# Nanobody substitutions against a nuclear transport factor 2 family protein

The target is a nuclear transport factor 2 family protein from Candidatus Binatus sp.

Target sequence: MQDGHKNDSHQQDVQTITRLHNVWTTANRKGSIAMMREAFVGGDKFFGYNLNGWAYSGIEEWATLWKFLIGSKARVKLGDDEDVKIQIRGDTAWLTCAADFVISMEDGTAIPGSGRFRSTEIYVREDEHGNPNWKMWHSHFSWAAPKDQPRMGIDK

Starting nanobody, numbered sequentially like the target: QVQLQESGGGLVQAGGSLRLSCAASGRTFSFLNMGWFRQAPGKEREFVTAISYDGGSTNYADSVKGRFTISRDNAKNTAYLQMNSLKPEDTAVYYCAGRGFLFSMFSDNYDYWGQGTQVTVSS

Folding the sequences together gives this model.
């Protein structure tokens, strides 16, 4: 028998994690460090693996590539989220998705480094001050296979 | 679209020095990790060195560490390879290569390649 308050709490957590994901993706589209800091846990608590193969420890290292893109006046265009899945286990959750990532100069000139990527985003109900607010503590990005390629052993 | 062109190759005595340049066309050089590769006759192309798009990270093959230095000037859209203490075994065609900054610079799967410049080190 389900507890109505339990279902409401789960739905609230799903909504919160979805909102934080959308804050992160909007931060990319707008080039906003302030919005990026809203989604990710601050200080030395964050850890990320980025598409370029580097590991980043803490929010200030994580922000370095964003500052480069903003300083270079690059325009980021993220496609719609695909294959979004959210799993919540108590005070821990993960979100997985895929999307297209395109970078161009302001005049539309293509910048190398575009493609389809996948993300795994780990959320914890604890912010940098120890309060029980959801933040992203870890992200892992990898390049995906093109959508038009058959998957080995699964697709025709 | 990026086009890469090497220059600065030639004949040099063992122990000598050469400086190779890799000029990039277009406006996106500062978004490329850059690498140098070489291929001696009858051998596979091998990694020599790489530098990140911002110059903040470099990687060298063990065979060239301490003798070769990679650098870049993003204002001039040019990467450089300073080769010192050259040995006959450094004789090869040298290629510059580029890869988008969001791909690993430590992979040999570079996307843009120059046509190569010959370096010949006589004993």
């Amino acid at each position: 028998m389900q507890d109505g308050h339990k279902n409401d709490s789960h739905q609230q957590d799903v909504q919160t994690i979805t909102r934080l994901h959308n804050v992160w993706t909007t931060a990319n589209r707008k080039g906003s460090i302030a919005m990026m800091r809203e989604a990710f846990v601050g200080g030395d608590k964050f850890f990320g693996y980025n598409l370029n193969g580097w590991a980043y420890s803490g929010i200030e290292e994580w922000a370095t590539l964003w500052k480069f893109l903003i300083g270079s006046k690059a325009r980021v265009k993220l496609g719609d989220d695909e294959d979004v899945k959210i799993q919540i286990r108590g005070d821990t959750a993960w979100l997985t998705c895929a999307a297209d990532f395109v970078i161009s100069m302001e005049d539309g000139t293509a910048i190398p480094g575009s493609g389809r990527f996948r993300s795994t985003e780990i959320y914890v109900r604890e912010d940098e001050h120890g309060n029980p607010n959801w933040k992203m503590w870890h992200s892992h990005f990898s390049w995906a296979a093109p959508k038009d390629q058959p998957r080995m052993g699964i697709d025709k | 679209q990026v086009q890469l062109q090497e220059s600065g190759g030639g004949l040099v005595q063992a122990g000598g020095s050469l400086r190779l340049s890799c000029a990039a066309s277009g406006r996106t050089f500062s978004f490329l990790n850059m690498g140098w590769f070489r291929q001696a006759p009858g051998k596979e192309r091998e990694f020599v060195t790489a530098i990140s798009y911002d110059g903040g990270s470099t990687n060298y093959a063990d065979s060239v560490k301490g003798r070769f230095t990679i650098s870049r000037d993003n204002a001039k859209n040019t990467a450089y390879l300073q080769m010192n203490s050259l040995k006959p075994e450094d004789t090869a065609v040298y290629y510059c290569a580029g890869r988008g900054f969001l791909f690993s610079m430590f992979s040999d799967n570079y996307d843009y390649w120059g046509q190569g410049t010959q370096v010949t080190v006589s004993s």

All structures and binding effects described here are computed, not measured.

## The target's helix and the binder's CDR2

Round 1 tries S30->K + Y53->F in the binder. S30 grazes target F68, and Y53 rests against it. The variant is predicted to bind more tightly and becomes the incumbent. K30 lightly reaches target S72 as well, while F53 packs against both L65 and F68. Dropping the hydroxyl may suit this nonpolar helix surface, though either substitution could be responsible.

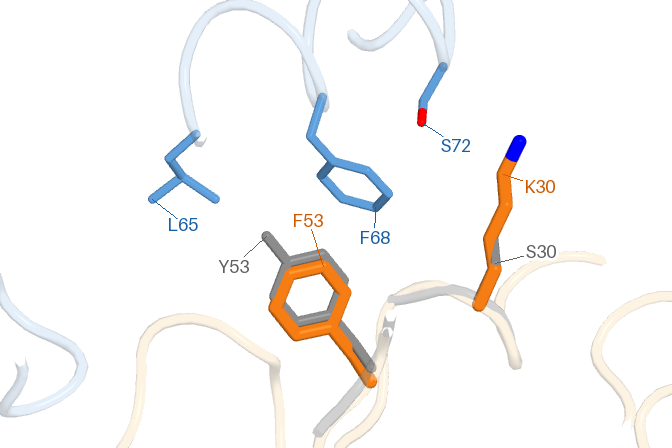
Y53->F and S30->K beside target L65, F68 and S72, with old side chains gray, new ones orange and target residues blue. Dashes in these pictures mark polar contacts in a single prediction; the text follows the consensus of the predictions, so the two can differ.

Round 2 pairs F53->Y with S104->A. F53 covers target L65 and F68, and S104 skims target N52. Predicted binding is weaker. Y53 loses L65, while A104 keeps the same faint contact. This again suggests that the hydroxyl is unwelcome, without isolating it.

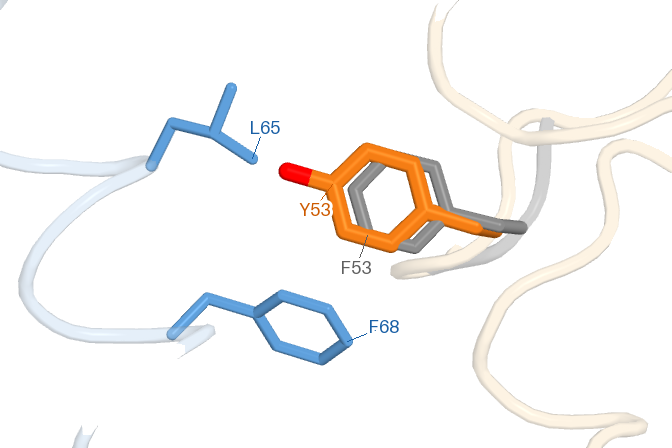
F53->Y beside target L65 and F68.

## The hydrophobic center and its rim

Round 3 makes F53->I + L102->E + Y112->L. F53 lies on the target helix and Y112 on target P112. L102 contacts target F101, and its backbone hydrogen-bonds to target N52 and W143. This variant is predicted to bind much more weakly, and no reliable complex emerges. Burying a carboxylate in the leucine's nonpolar site is a plausible cost, but two aromatic rings also disappear.

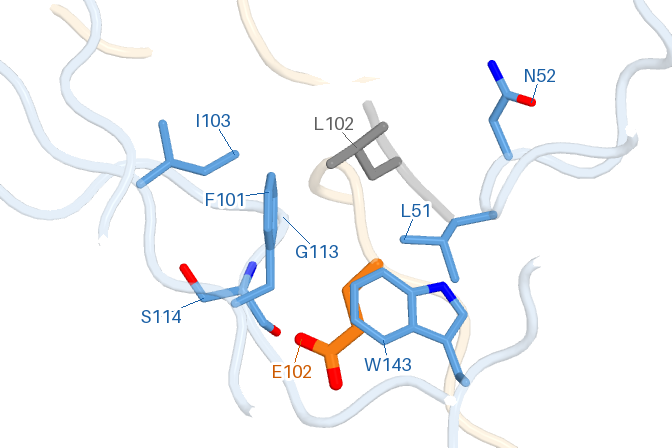
L102->E laid onto the earlier pose, near target N52, F101 and W143.

Round 4 tests F31->H + Y112->N. F31 spans target F68, S72, M105 and I111, while Y112 leans on target P112. The model predicts weaker binding. The pose shifts: H31 retains only M105 and I111, N112 hardly reaches P112, and binder F101 leaves target L65 for S72 and A74. Smaller, more polar side chains probably cover these hydrophobic surfaces less well.

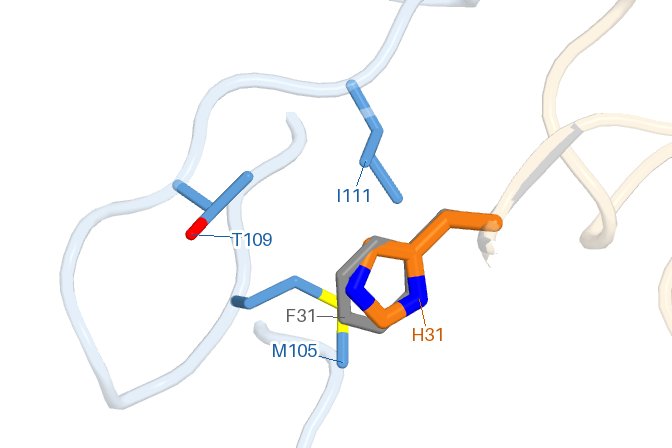
F31->H near target M105, T109 and I111, with the old binder laid onto the new pose.

Round 5 combines L32->Q + F101->L + L102->S. L32 touches target P112, binder F101 nestles among target L65, F68, L69 and I103, and L102 meets target F101. Binding is predicted to be far weaker, with no dependable pose. Each substitution reduces nonpolar surface, which likely undermines the center of the interface.

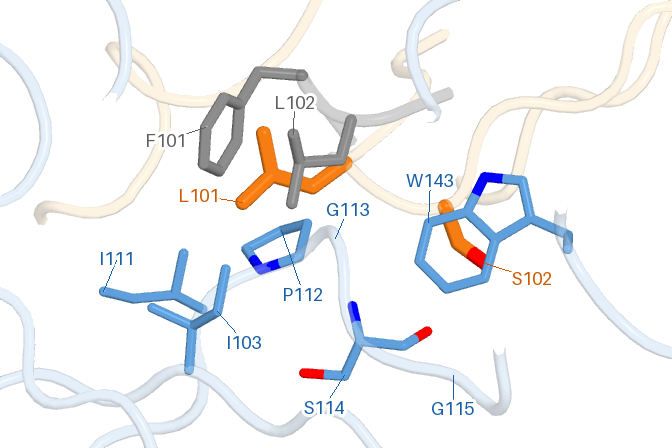
F101->L and L102->S laid onto the earlier pose, near target I103, P112 and W143.

## CDR3 along the target's P112 loop

Round 6 introduces F103->R + S104->N. F103 lies against target G113 and W143, and S104 brushes target N52. The pair is predicted to bind more tightly and takes over as the incumbent. R103 still packs against W143 and adds a hydrogen bond to the backbone of target S114, while N104 skims N52 and G53. Arginine may fit because it offers both a long stem for packing and a polar tip for the loop backbone.

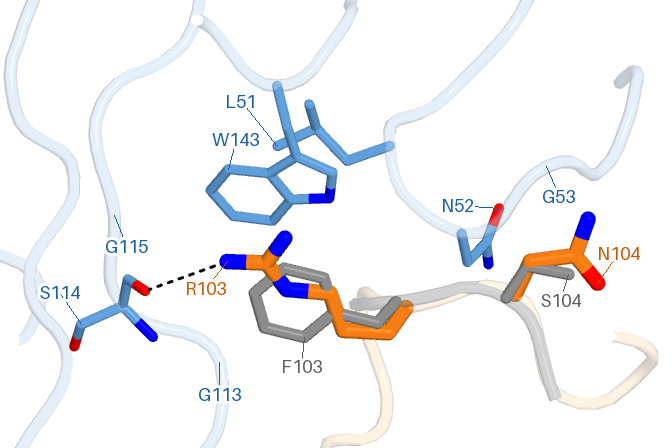
F103->R and S104->N near target N52, G53, S114 and W143.

Round 7 tries G100->L + D111->A. G100 only just reaches target P112 and G113, and D111 has no lasting target contact. Much weaker binding is predicted. L100 packs against target I103 and G113, and binder F31 gains target A74. However, F31 loses target F68, L32 loses P112 and F53 loses L65. The added bulk may displace its neighbors in this setting, though the contacts cannot reveal what D111->A contributes.

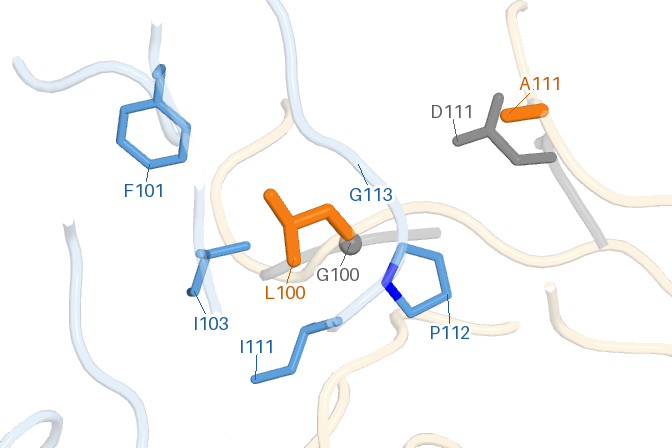
G100->L and D111->A near target I103, P112 and G113.

Round 8 takes D111->A + Y112->M. D111 makes no steady contact, and Y112 rests on target P112. Predicted binding is essentially unchanged, so the incumbent stays. M112 preserves the proline contact, and A111 remains uninvolved. A flexible nonpolar chain seems able to replace the ring, and losing D111 is not necessarily costly.

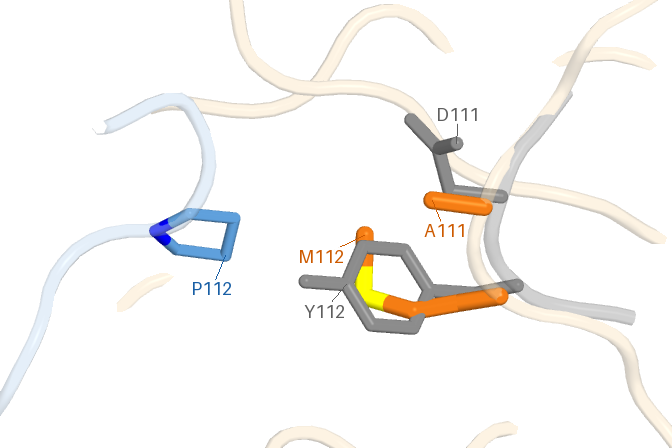
Y112->M and D111->A with target P112.

Round 9 makes G100->L + D108->R + Y112->M. G100 skims target P112 and G113, D108 has no stable partner on the target, and Y112 contacts P112. The variant is predicted to bind about as tightly as the incumbent and is not kept. L100 meets target I103 and G113, M112 holds P112, and R108 finds no partner. Binder F31 gains target A74 and R103 bonds to the G113 backbone, but T28 and L32 lose P112 and F101 loses I103. Gains and losses may cancel.

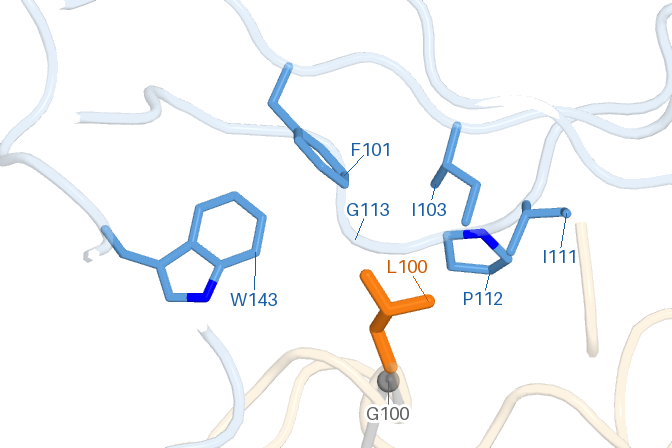
G100->L near target I103, G113 and W143.

## CDR1 between the helix and M105

Round 10 tests F31->L + R103->H. F31 bridges target F68 and S72 to M105 and I111, while R103 contacts target W143 and the S114 backbone. The prediction is for far weaker binding. L31 keeps only I111. H103 packs against G113 and W143 and hydrogen-bonds to the latter, but gives up S114. Leucine appears unable to span the phenyl ring's site, although the arginine's loss may also matter.

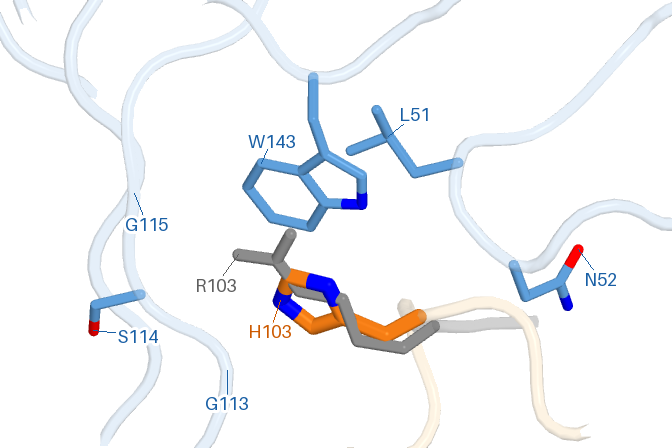
R103->H near target G113, S114 and W143.

Round 11 brings F31->K + F53->W + L102->V. F31 occupies the site between target F68 and I111, F53 covers target L65 and F68, and L102 sits against target F101. The combination is predicted to bind much more weakly and yields no trustworthy pose. A charge in a nonpolar site, a larger ring and a shorter, branched side chain could each disturb the fit.

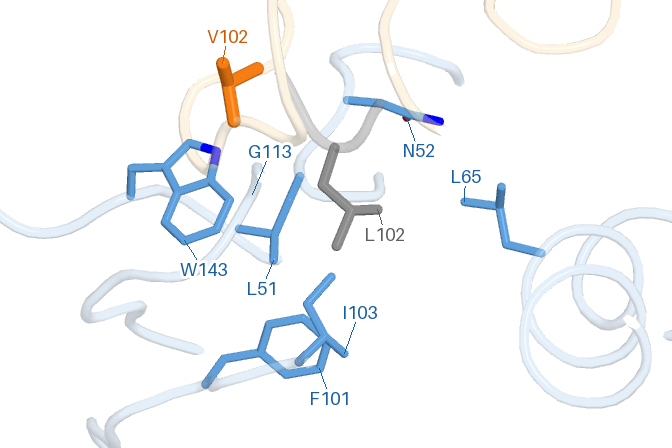
L102->V laid onto the earlier pose, near target L51, F101 and W143.

Round 12 pairs F31->I with N104->K. F31 contacts target F68, S72, M105 and I111, whereas N104 just brushes target N52 and G53. Predicted binding falls sharply, and the model cannot place the binder with confidence. As with leucine, hydrophobicity without a broad, flat ring may be insufficient at 31, but the lysine's effect is unresolved.

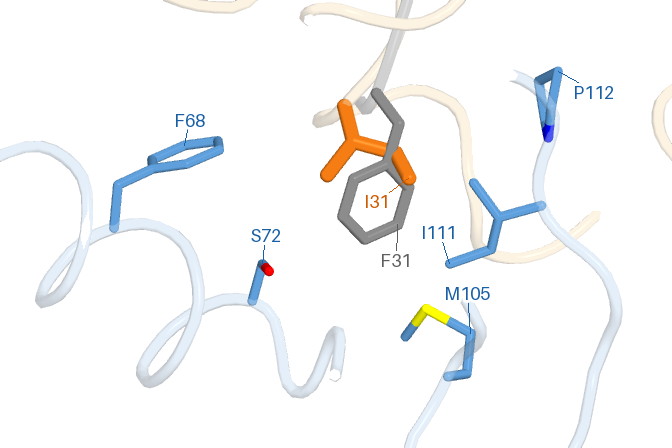
F31->I near target F68, S72, M105 and I111.

## CDR3 around the target's I103 and W143

Round 13 tries R99->K + G100->L + Y112->M. R99 has no persistent target contact, G100 grazes target P112 and G113, and Y112 lies on P112. Tighter binding is predicted, making this the new incumbent. L100 reaches target I103, G113 and now W143, while M112 keeps P112 and K99 makes no steady contact. Binder K30 settles on target S72, F31 gains A74 and L102 gains L51, although L32 leaves P112 and F101 leaves I103.

Round 9 also had L100 and M112, so the difference lies in adding K99 or retaining D108. Neither steadily touches the target, which suggests an indirect effect on how the loop seats the leucine.

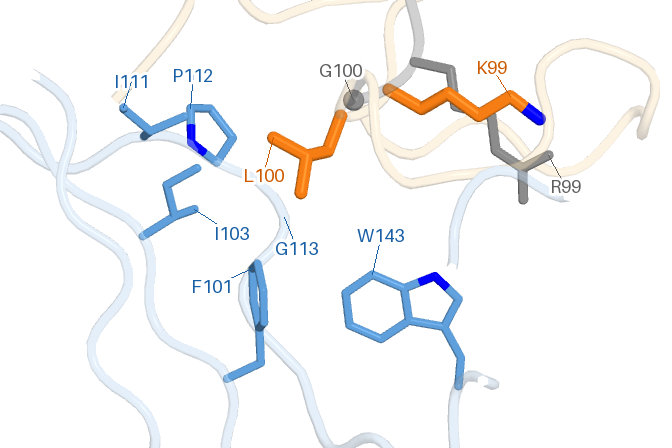
G100->L and R99->K near target I103, G113 and W143.

Round 14 makes T28->I + F101->S. T28 touches target I111, and binder F101 presses against target L65, F68 and L69. The variant is predicted to bind far more weakly, with no convincing pose. Serine would leave that hydrophobic helix face uncovered, the likeliest cause, though I28 is not tested separately.

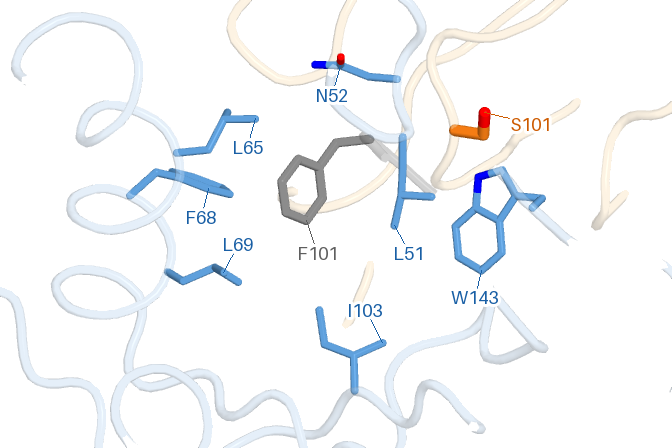
F101->S laid onto the earlier pose, near target L65, F68 and L69.

Round 15 tests L100->A + R103->L. L100 contacts target I103, G113 and W143, and in this incumbent R103 simply packs against W143. Binding is predicted to weaken. L103 keeps W143, but A100 packs only against target P112. Binder L32 regains P112, S57 regains W54 and F101 regains I103, while F31 loses A74 and F101 loses F68. Alanine probably underfills the space that leucine occupies, and removing the polar group at 103 may add to the cost.

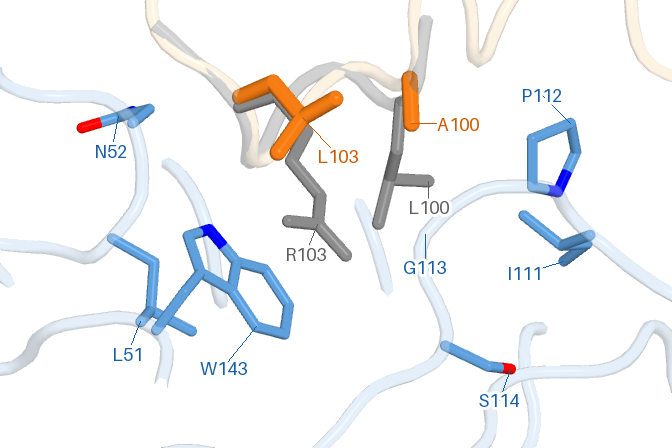
L100->A and R103->L near target P112, G113 and W143.

## CDR1 and the target's D107 loop

Round 16 combines R27->S + F31->G. R27 lies along target M105, forms a salt bridge with D107 and hydrogen-bonds to T109. F31 contacts target F68, S72, A74, M105 and I111. The model predicts much weaker binding, and the pose shifts. S27 keeps M105 and hydrogen-bonds to D107 but cannot pair charges, while G31 scarcely reaches M105 and I111. Binder K30 loses target S72, and F53 and F101 both lose L65, suggesting that CDR1 helps position the other loops.

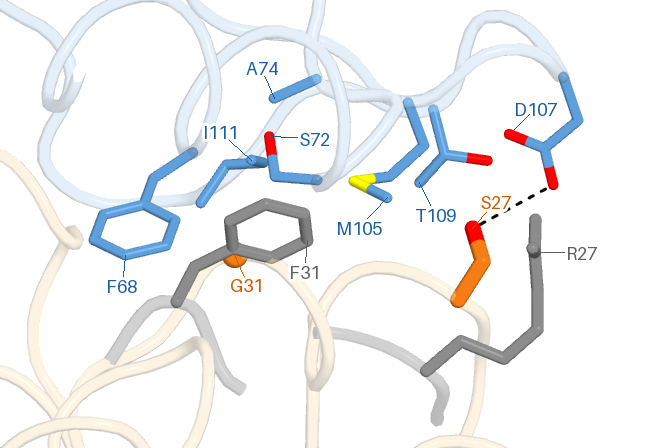
F31->G and R27->S near target F68, M105, D107 and I111.

Round 17 tries F31->Y + S57->D. F31 fills its site between the target helix and I111, and S57 skims target W54. Far weaker binding is predicted, and no credible pose results. The added hydroxyl may crowd the site, or aspartate may sit poorly beside the tryptophan, but there are no new contacts to tell these apart.

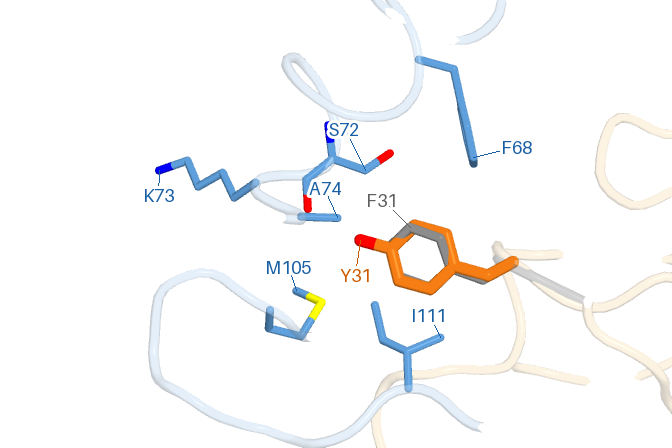
F31->Y laid onto the earlier pose, near target F68, S72, A74 and I111.

Round 18 makes R27->T + F31->Y + L100->M. R27 engages target M105, D107 and T109, F31 spans target F68 to I111, and L100 meets target I103, G113 and W143. This variant is predicted to bind much more weakly. T27 loses the salt bridge, and Y31 hydrogen-bonds to the S72 backbone but leaves F68. M100 extends its packing to target F101 and P112, yet binder F53 and F101 both lose target L65. The new contacts apparently cannot offset the lost charge pair and the disturbed helix packing.

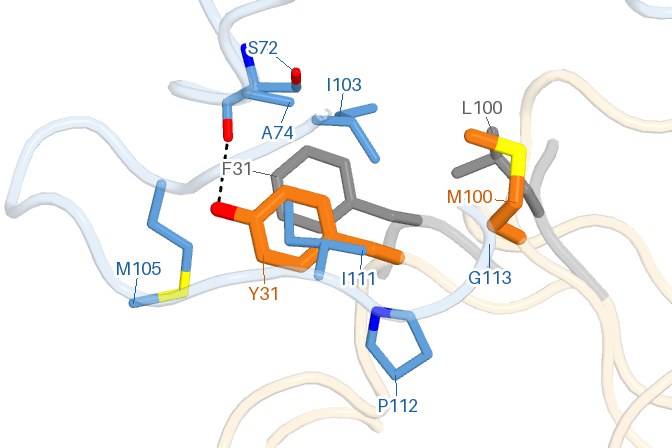
F31->Y and L100->M near target S72, A74, I103 and G113.

## The whole interface

The best design is the round 13 incumbent, carrying S30->K + Y53->F + R99->K + G100->L + F103->R + S104->N + Y112->M. It has a confidently modelled interface and is predicted to bind much more tightly than the starting nanobody.

Final sequence: QVQLQESGGGLVQAGGSLRLSCAASGRTFKFLNMGWFRQAPGKEREFVTAISFDGGSTNYADSVKGRFTISRDNAKNTAYLQMNSLKPEDTAVYYCAGKLFLRNMFSDNYDMWGQGTQVTVSS

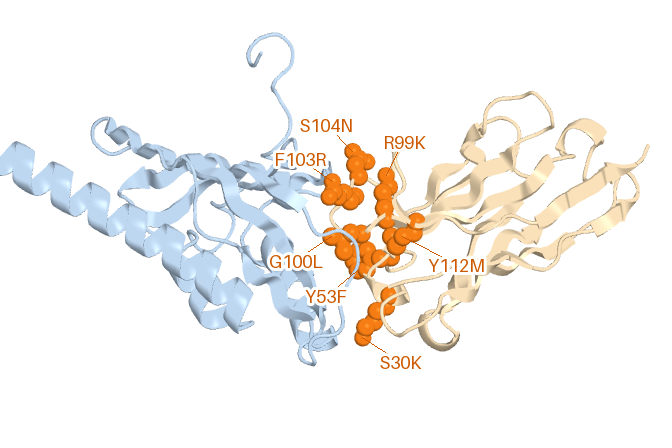
The whole final complex, with the target pale blue, the binder pale orange and side chains that differ from the start as orange spheres.

The predictions favor a hydrophobic core with polar edges, although substitutions always came in groups, so individual preferences are inferred. Phenylalanines at binder positions 31, 53 and 101 cover the target's L65, F68 and L69 helix face, with F31 also reaching M105 and I111. Binder L102 packs against target L51 and F101 while its backbone hydrogen-bonds to N52 and W143. Leucine at 100 suits target I103 and W143, but is favored only in the design that also has K99, D108 and M112.

At the edges, the predictions favor binder R27 opposite target D107, and R103 along target W143. Tyrosine or methionine at binder 112 can cover target P112. Binder F106 contacts target W54 but was never varied.

They argue against shrinking binder 31, 101 or 102, putting polar or charged groups there, adding a hydroxyl at 53, or giving up the R27 salt bridge. Extra bulk is also best avoided when it pulls the binder's aromatic rings off target L65 and F68.